# An antibody Fv against a Bacteroidales pyrophosphokinase

The target was 2-amino-4-hydroxy-6-hydroxymethyldihydropteridine pyrophosphokinase from Bacteroidales.

Target sequence: MIPEPQPVRVYLILGSNMGNRRRNLSTAVSLLVTQLAPWLFSDVRESEVLETEPWGMAPGSEPFLNQAISFETTVPPEPLLEVCKWVEQKLGRIAHEPEYDSEGRRIYRPRTIDIDIVLYGDRHVDTPALKIPHPQIEERDYAKRLLKQILY

Starting Fv, with VH and VL each numbered sequentially: VH: QVQLPESGPRLVKPSETLSLTCSVSGESLKGKLEYFTWIRQHPGKGLEWIGNILTLGVTKYSPSLKTRLTISIDTSKNQFYLRLNSATAADTAVYYCARNGLLDEDSDQPQNAMDVWGQGTTVTVSS VL: DIVMTQSPLSLPVTPGEPASISCRSSQSLQNRYGKKQLDWYLQKPGQSPQLLIYLASKRFSGVPDRFSGSGSGTYFTLKISRVEAEDVGVYYCMQNLRAPYTFGQGTKVEIK

Backbone model:
Amino acid sequence: MIPEPQPVRVYLILGSNMGNRRRNLSTAVSLLVTQLAPWLFSDVRESEVLETEPWGMAPGSEPFLNQAISFETTVPPEPLLEVCKWVEQKLGRIAHEPEYDSEGRRIYRPRTIDIDIVLYGDRHVDTPALKIPHPQIEERDYAKRLLKQILY
Amino acid sequence: QVQLPESGPRLVKPSETLSLTCSVSGESLKGKLEYFTWIRQHPGKGLEWIGNILTLGVTKYSPSLKTRLTISIDTSKNQFYLRLNSATAADTAVYYCARNGLLDEDSDQPQNAMDVWGQGTTVTVSS
Amino acid sequence: DIVMTQSPLSLPVTPGEPASISCRSSQSLQNRYGKKQLDWYLQKPGQSPQLLIYLASKRFSGVPDRFSGSGSGTYFTLKISRVEAEDVGVYYCMQNLRAPYTFGQGTKVEIK
Repeated sequence: MIPEPQPVRVYLILGSNMGNRRRNLSTAVSLLVTQLAPWLFSDVRESEVLETEPWGMAPGSEPFLNQAISFETTVPPEPLLEVCKWVEQKLGRIAHEPEYDSEGRRIYRPRTIDIDIVLYGDRHVDTPALKIPHPQIEERDYAKRLLKQILY
Repeated sequence: QVQLPESGPRLVKPSETLSLTCSVSGESLKGKLEYFTWIRQHPGKGLEWIGNILTLGVTKYSPSLKTRLTISIDTSKNQFYLRLNSATAADTAVYYCARNGLLDEDSDQPQNAMDVWGQGTTVTVSS
Repeated sequence: DIVMTQSPLSLPVTPGEPASISCRSSQSLQNRYGKKQLDWYLQKPGQSPQLLIYLASKRFSGVPDRFSGSGSGTYFTLKISRVEAEDVGVYYCMQNLRAPYTFGQGTKVEIK
């Protein structure tokens, strides 16, 4: 018999720059809570919503609304990533082939929702599919700001 | 149409392992995110939750059973399983599997209600 | 654990008359979004349970509109406006808020 794993506090950052951005954030949290319900060991903590400028996006793209959340769970990092991907797909995230401008630079499209796993307790994960702590946390001041609001 | 027939031995001797299979028909478990539940009903009694399993393999067990209980899934066979070690007469029951996959008509968002149930399989634990 | 208590446990009915079943929980069943995590199931004789009502008041697909659910917090009611012979069986409420998930004891509805 394998002992049931101890709950671990995980931190996610959600972003949206398409459609009703606030509704997309709240819907994404609701979907996560519903699918993870048996494996949630705390209420979901939510940061304030923070607007940031789009980076590398087509001209005229809307700014992102970003929010950090945390909760305790027994779901391991890799299945948690798959749940996050499922929520992105459910909200109509459409996979696009990479697009490039006339100078060979990548063009990024607006996103209904992006969900990044930033921290998974004290664990480090380094696979082709998943890096925790998220590698861009140190480069993104907004991420540090949002996480500070919900860290203990 | 999704169906969840249960199967397994109808008679289990005390101290042996109770093993059941829930076969999923009408949908593929591969690439799908949902979770499933085992429920049991003792003779002449009500319903008791046993545990859940996500299609990604993550489990949740009833505290009263967790030291003896294993729930597992094989998406390539479209099946999930219940194993309850060290069976006693108190484990005699009808065992049901169920899907937690309801899509709410108004919001188009999933809900946790059990929308599909198997027909149930009776397991007797007796000498 | 959240304890679910149903009343009555036995409910003889005359066809065409209304019926009402109550369910009480030891804790509020509303989640942080105000959603009421209370489901109702019917187990007809010789059958497995089937979903009737979810989120306290929403009828599952194919459930006749003579069934209705209501309630909030710790008190919930299932009503059948006009009982039909096919409605006999055992009715269970279930909280779907927090593990361990728990059912009421059941209410046996039968024809007088």

All complex structures were predicted, and every effect on binding was assessed from those models, not measured.

## The second and third heavy-chain loops

The first mutant, VH V58P, was predicted to diminish binding sharply relative to the starting design, which served as the reference. In CDR-H2, the valine had packed against target W39, V75, P76 and P79, a largely nonpolar patch well suited to a small branched side chain. With proline, the complex could not be modelled reliably. Proline lacks a backbone NH and restricts the shape of the chain, so it may have distorted this stretch of the loop.

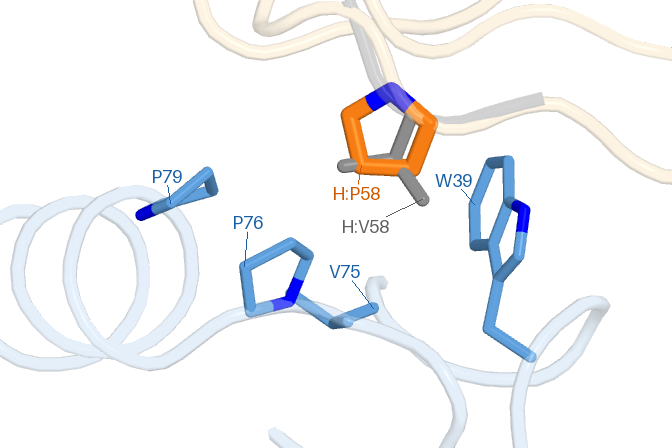
VH V58P is shown with the old side chain in gray, the new one in orange, and target residues W39, V75, P76 and P79 in blue. These views use one predicted model apiece and draw its polar contacts as dashes; the description keeps to bonds found in a majority of the models.

With VH L56W, the modelled interface deteriorated severely. The leucine, also in CDR-H2, had rested on the target helix carrying P79 and E82. The tryptophan mutant gave no dependable binding arrangement, so its contacts could not be read. A plausible inference is that the broad, rigid indole did not fit where leucine had.

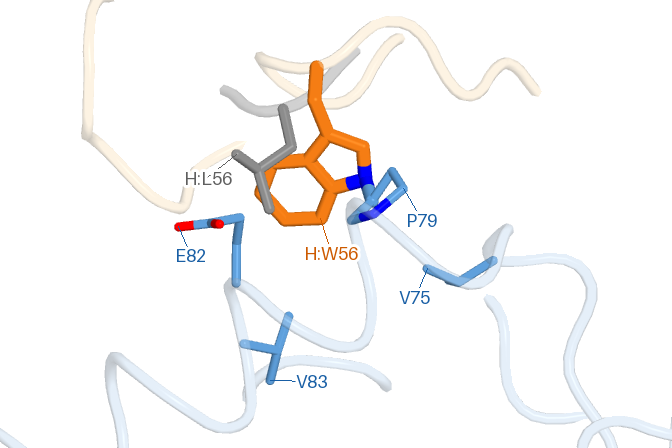
The VH L56W swap is shown beside target V75, P79, E82 and V83.

VH V58F underperformed in silico by a wide margin. Phenylalanine preserved the hydrophobic character of the valine that had touched target W39, V75, P76 and P79, but added a whole ring, and no convincing pose emerged. Matching the polarity of a patch is not enough if, as seemed likely here, the side chain is too large for it.

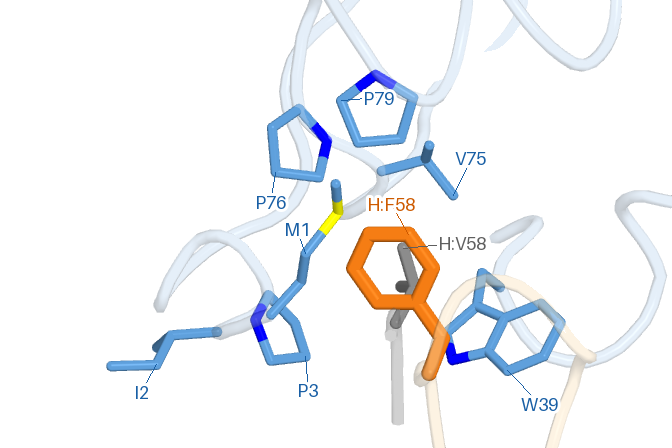
VH V58F is shown with nearby target residues, including W39, V75, P76 and P79.

In CDR-H3, the swap VH Q111Y was predicted to impair binding heavily. The glutamine had only grazed target T34, yet with tyrosine the antibody could not be placed with confidence. So faint a contact does not explain the result. The ring may have crowded its neighbors or changed the shape of the loop.

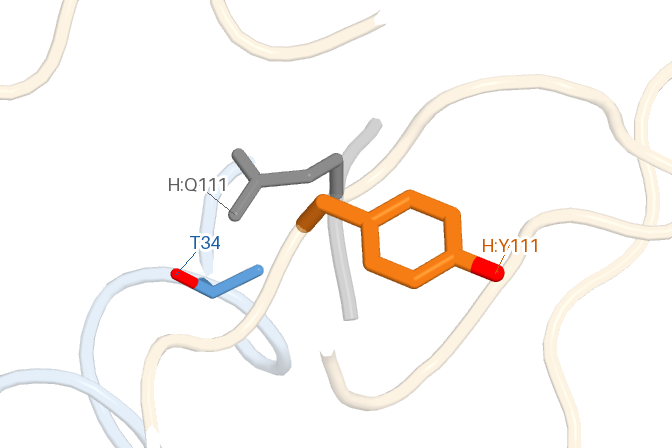
VH Q111Y is shown next to target T34.

A steep drop in predicted binding followed VH I53S. This CDR-H2 isoleucine had made only marginal contact with target W39, and the serine mutant yielded no trustworthy complex. Isoleucine at this position may support the loop from within, a role that a small polar residue would fill poorly. A residue that hardly meets the target is therefore not necessarily free to change.

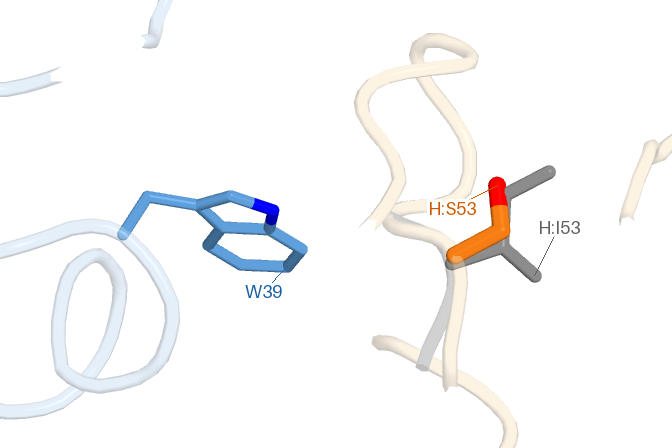
VH I53S is shown near target W39.

VH T59N left predicted binding essentially unchanged. Both threonine and asparagine hydrogen-bonded to target W39 through their own backbone, which probably explains why the side chain could be exchanged. Elsewhere, VL Y33 gained packing on target V29, while VH Q109 lost its hydrogen bond to target S30 and VH P110 came away from target T34. With no net benefit, the reference kept its threonine.

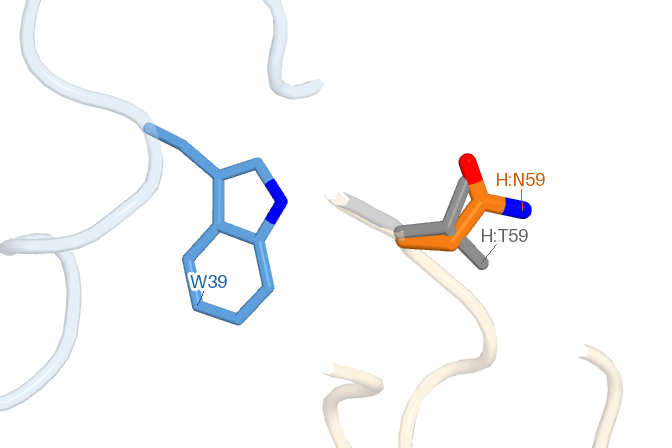
The VH T59N swap is shown with target W39.

The mutant VH V58Y fell far short of the reference in silico. Valine's snug contact with target W39, V75, P76 and P79 again gave way to a complex too uncertain to interpret. Tyrosine, like phenylalanine, was probably too bulky, and its hydroxyl offered no rescue. Together with the proline result, this suggested that the position needed both a compact side chain and an ordinary backbone.

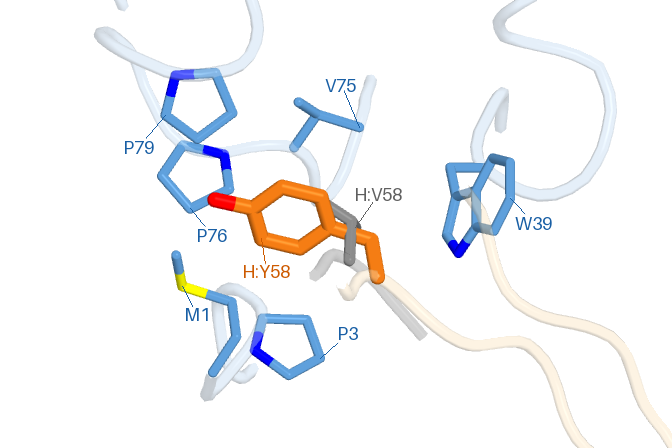
VH V58Y is shown among target M1, P3, W39, V75, P76 and P79.

## Around target T34, Q35 and P38

VL Y101F was predicted to boost binding, and this mutant became the reference. The CDR-L3 ring packed on target P38 both before and after the swap. Aromatic rings sit well against proline, and that contact needs no hydroxyl.

The contacts that changed lay elsewhere. VL Y33 packed on target V29, VL K35 hydrogen-bonded to target S30, and VL R98 formed a salt bridge with target D43. Meanwhile, VH Q109 lost its bond to target S30, and VH P110 left target T34. Removing the hydroxyl may have let the light chain settle differently. The new polar contacts were the likelier contributors, since the other shifts had also appeared with VH T59N, to no advantage.

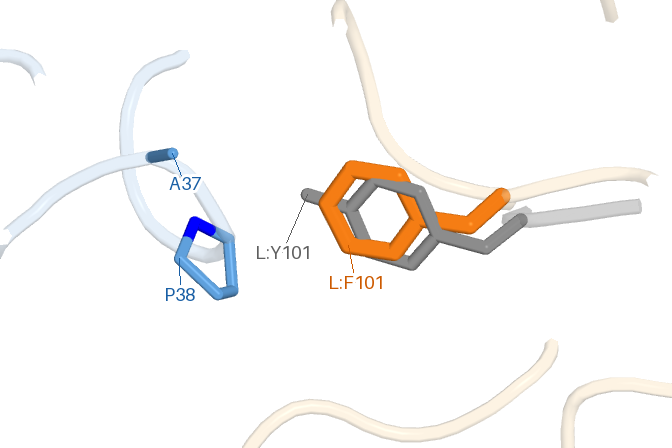
VL Y101F is shown against target A37 and P38.

The same chemical change in CDR-H1, VH Y35F, was predicted to impair binding and was not kept. Phenylalanine packed on target P38 and W39 just as tyrosine had. However, VH N52 lost its contact with target W39, while VL Y33 picked up one with target S30. The hydroxyl may have helped organize the surrounding residues, although it had shown no hydrogen bond to the target. Whether a tyrosine can spare its hydroxyl has to be judged site by site.

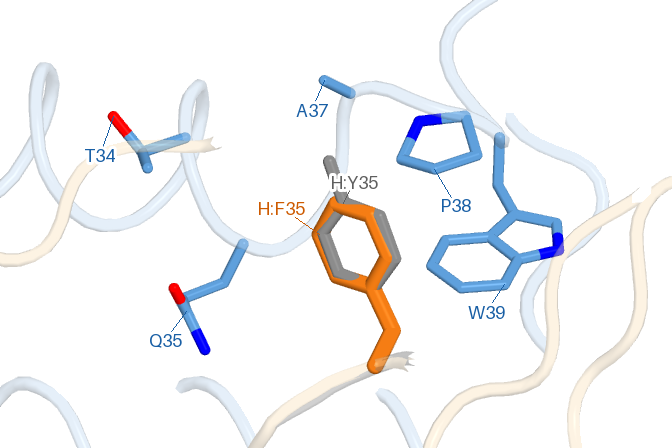
VH Y35F is shown with target T34, Q35, A37, P38 and W39.

The modelled interface improved with VH N112V, which joined VL Y101F in the new reference. In CDR-H3, the asparagine had packed on target T34 and hydrogen-bonded to that residue's backbone. Valine cannot make a side-chain hydrogen bond, but its own backbone bonded to target T34, and its packing extended to target Q35.

Nearby, VH Y35 also reached target Q35, and VH L102 settled on target L31 and W86. In exchange, VH Q109 left target L31, VH P110 left target W86, and the salt bridge from VL R98 to target D43 disappeared. The compact valine probably seated the loop better against the target's helices, putting a leucine on their hydrophobic side chains without giving up hydrogen bonding to target T34.

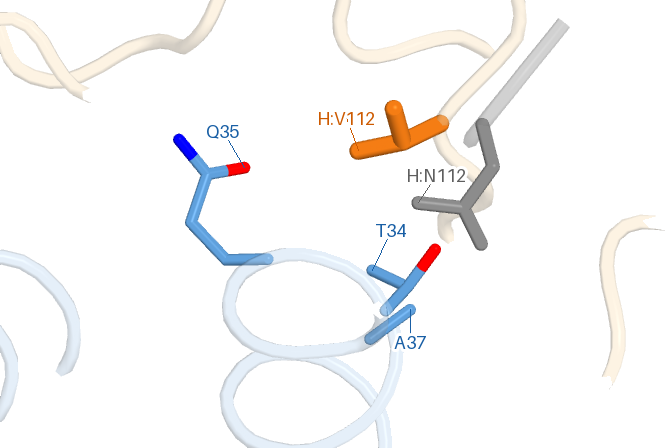
The VH N112V swap is shown beside target T34, Q35 and A37.

VH Y35V underperformed this reference in silico and was set aside. Tyrosine had spanned target Q35, P38 and W39, whereas the short valine reached only W39. The backbone hydrogen bonds from VH L33 to target Q35 and from VH V112 to target T34 were lost too, as was the packing of VH V112 on target Q35. The tyrosine thus seemed to help hold both CDR-H1 and CDR-H3 in place.

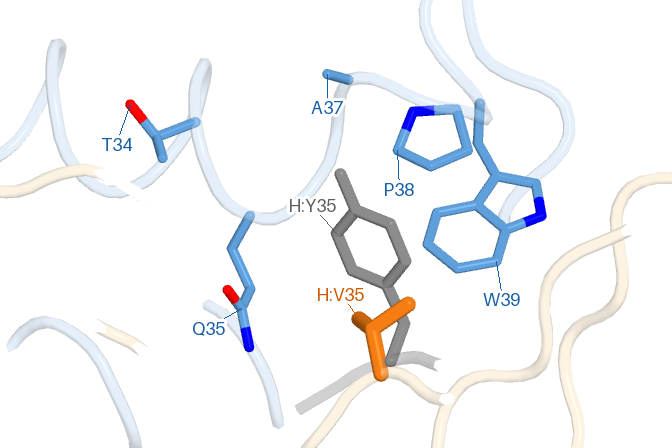
VH Y35V is shown with target T34, Q35, A37, P38 and W39.

## Charged side chains near target R23 and S30

Lengthening a CDR-H3 acid with VH D108E made no appreciable difference to predicted binding. Aspartate and glutamate each packed on target R23 and formed a salt bridge with it. Arginine is long and flexible, and could presumably meet a carboxylate at either distance. The reference retained aspartate.

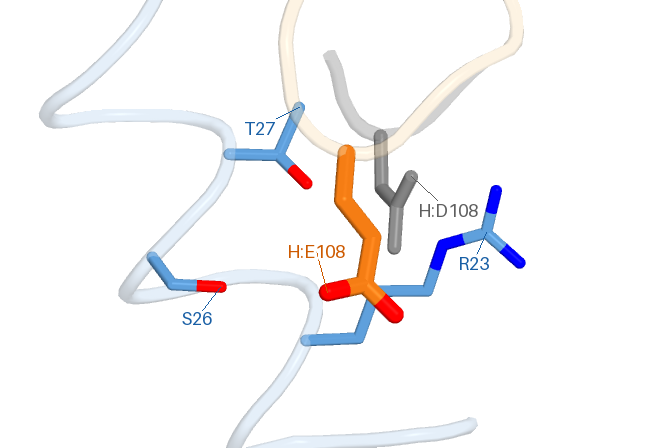
VH D108E is shown near target R23, S26 and T27.

VL K35R performed on a par with the reference in silico. By this stage the CDR-L1 lysine only brushed target S30, and arginine did the same. VL F101 gained packing on target A37, without a discernible benefit. The swap conserved the positive charge at a loosely engaged position, which may be why it mattered so little, and lysine stayed.

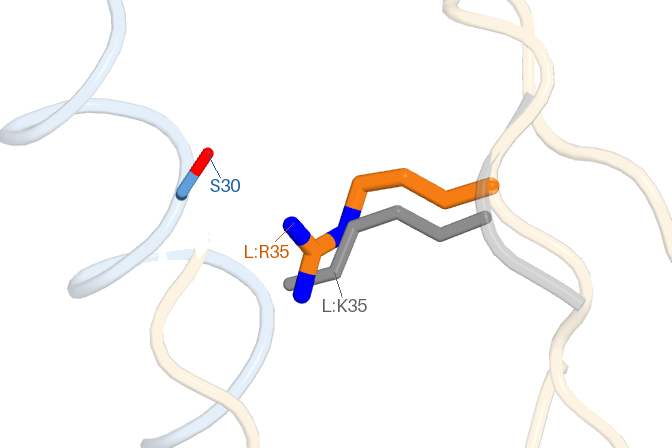
VL K35R is shown next to target S30.

## The first and second heavy-chain loops

VH Y35H was predicted to diminish binding greatly. Histidine kept tyrosine's packing on target Q35 and W39 and added hydrogen bonds to the side chain and backbone of Q35, but it no longer covered target P38. VH N52 also lost target P38, and the backbone bonds from VH L33 to target Q35 and from VH Y61 to target E4 disappeared. A new bond from VL K35 to target T34 did not compensate. The smaller, more polar ring seemed to gain its hydrogen bonds at the expense of the wider fit.

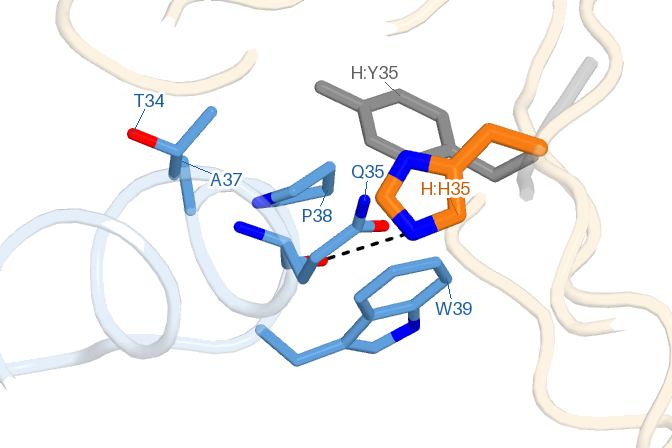
The VH Y35H swap is shown with target T34, Q35, A37, P38 and W39.

With VH Y35L, the modelled interface deteriorated, though less than with histidine. Leucine, like valine, touched target W39 but missed Q35 and P38. VH N52 slipped off target W39, and VH L33 and VH Y61 again lost their backbone bonds to the target, while VL R32 gained packing on target V44. Hydrophobic bulk apparently could not replace tyrosine's flat ring and hydroxyl, so the reference stood.

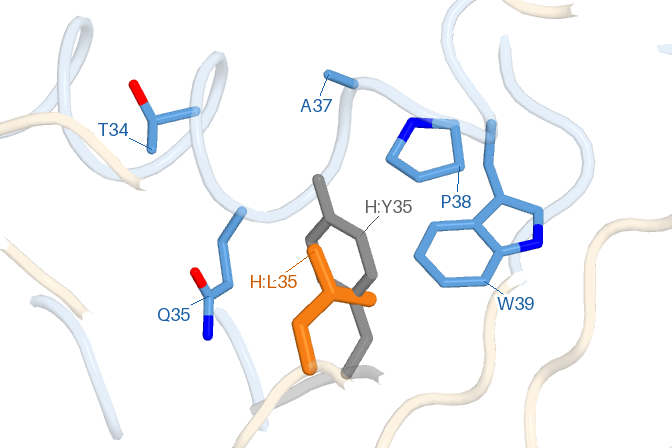
VH Y35L is shown with target T34, Q35, A37, P38 and W39.

The swap VH L56F was predicted to impair binding severely and was rejected. Leucine had packed on target P79 and E82, but phenylalanine kept only E82. Backbone hydrogen bonds were lost across the heavy-chain loops, from VH L33, Y61 and V112 to target Q35, E4 and T34, respectively. Taken with the tryptophan mutant, this suggested that an aromatic ring here disturbed the seating of the whole VH domain.

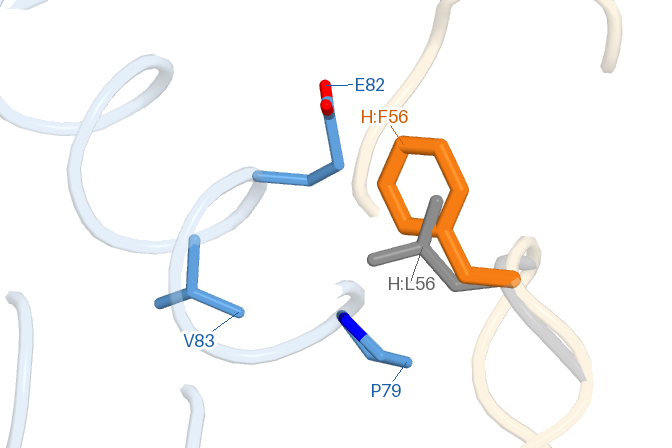
VH L56F is shown beside target P79, E82 and V83.

## The complex as a whole

The best design carried VL Y101F and VH N112V. It far outperformed the starting Fv in silico, and its interface was predicted with confidence.

Final sequence: VH: QVQLPESGPRLVKPSETLSLTCSVSGESLKGKLEYFTWIRQHPGKGLEWIGNILTLGVTKYSPSLKTRLTISIDTSKNQFYLRLNSATAADTAVYYCARNGLLDEDSDQPQVAMDVWGQGTTVTVSS VL: DIVMTQSPLSLPVTPGEPASISCRSSQSLQNRYGKKQLDWYLQKPGQSPQLLIYLASKRFSGVPDRFSGSGSGTYFTLKISRVEAEDVGVYYCMQNLRAPFTFGQGTKVEIK

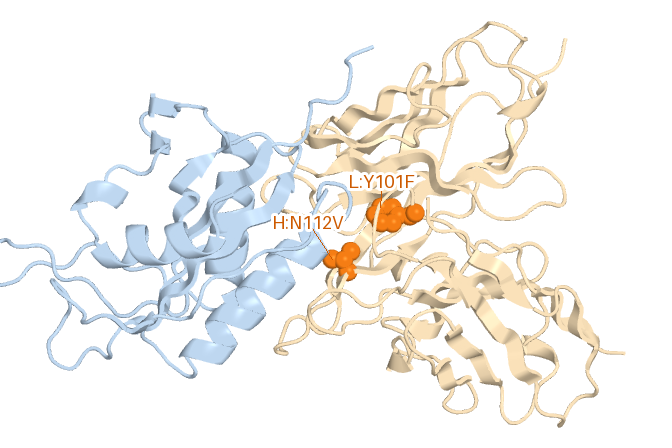
The whole final complex is shown with the target in pale blue, the binder in pale orange, and the side chains that differ from the start as orange spheres.

## What the target wants from a binder

The predictions favored close packing around the target loop bearing P38 and W39. VH Y35, N52 and K60 contacted both residues, VH L54 and V58 added to the cover on W39, and VL F101 lay on P38. Tyrosine was preferred to every alternative tried at VH 35, whereas phenylalanine did better at VL 101. Toward target P79, the models favored aliphatic side chains of modest size, namely leucine at VH 56 and valine at VH 58.

Along the target's helices, they favored valine over asparagine at VH 112, against T34 and Q35, with VH L33 and L102 packing on target W86 and its neighbors. Backbone hydrogen bonds from VH L33, T59, Y61 and V112 accompanied this fit. Salt bridges joined VH E105 to target K90 and VH D108 to target R23. Conservative swaps were tolerated at VH 59, VH 108 and VL 35, but brought no predicted gain.

The predictions argued against aromatic rings at VH 56 and 58, proline at VH 58, serine at VH 53 and tyrosine at VH 111. They also disfavored giving up the packing on target P38 for extra hydrogen bonds.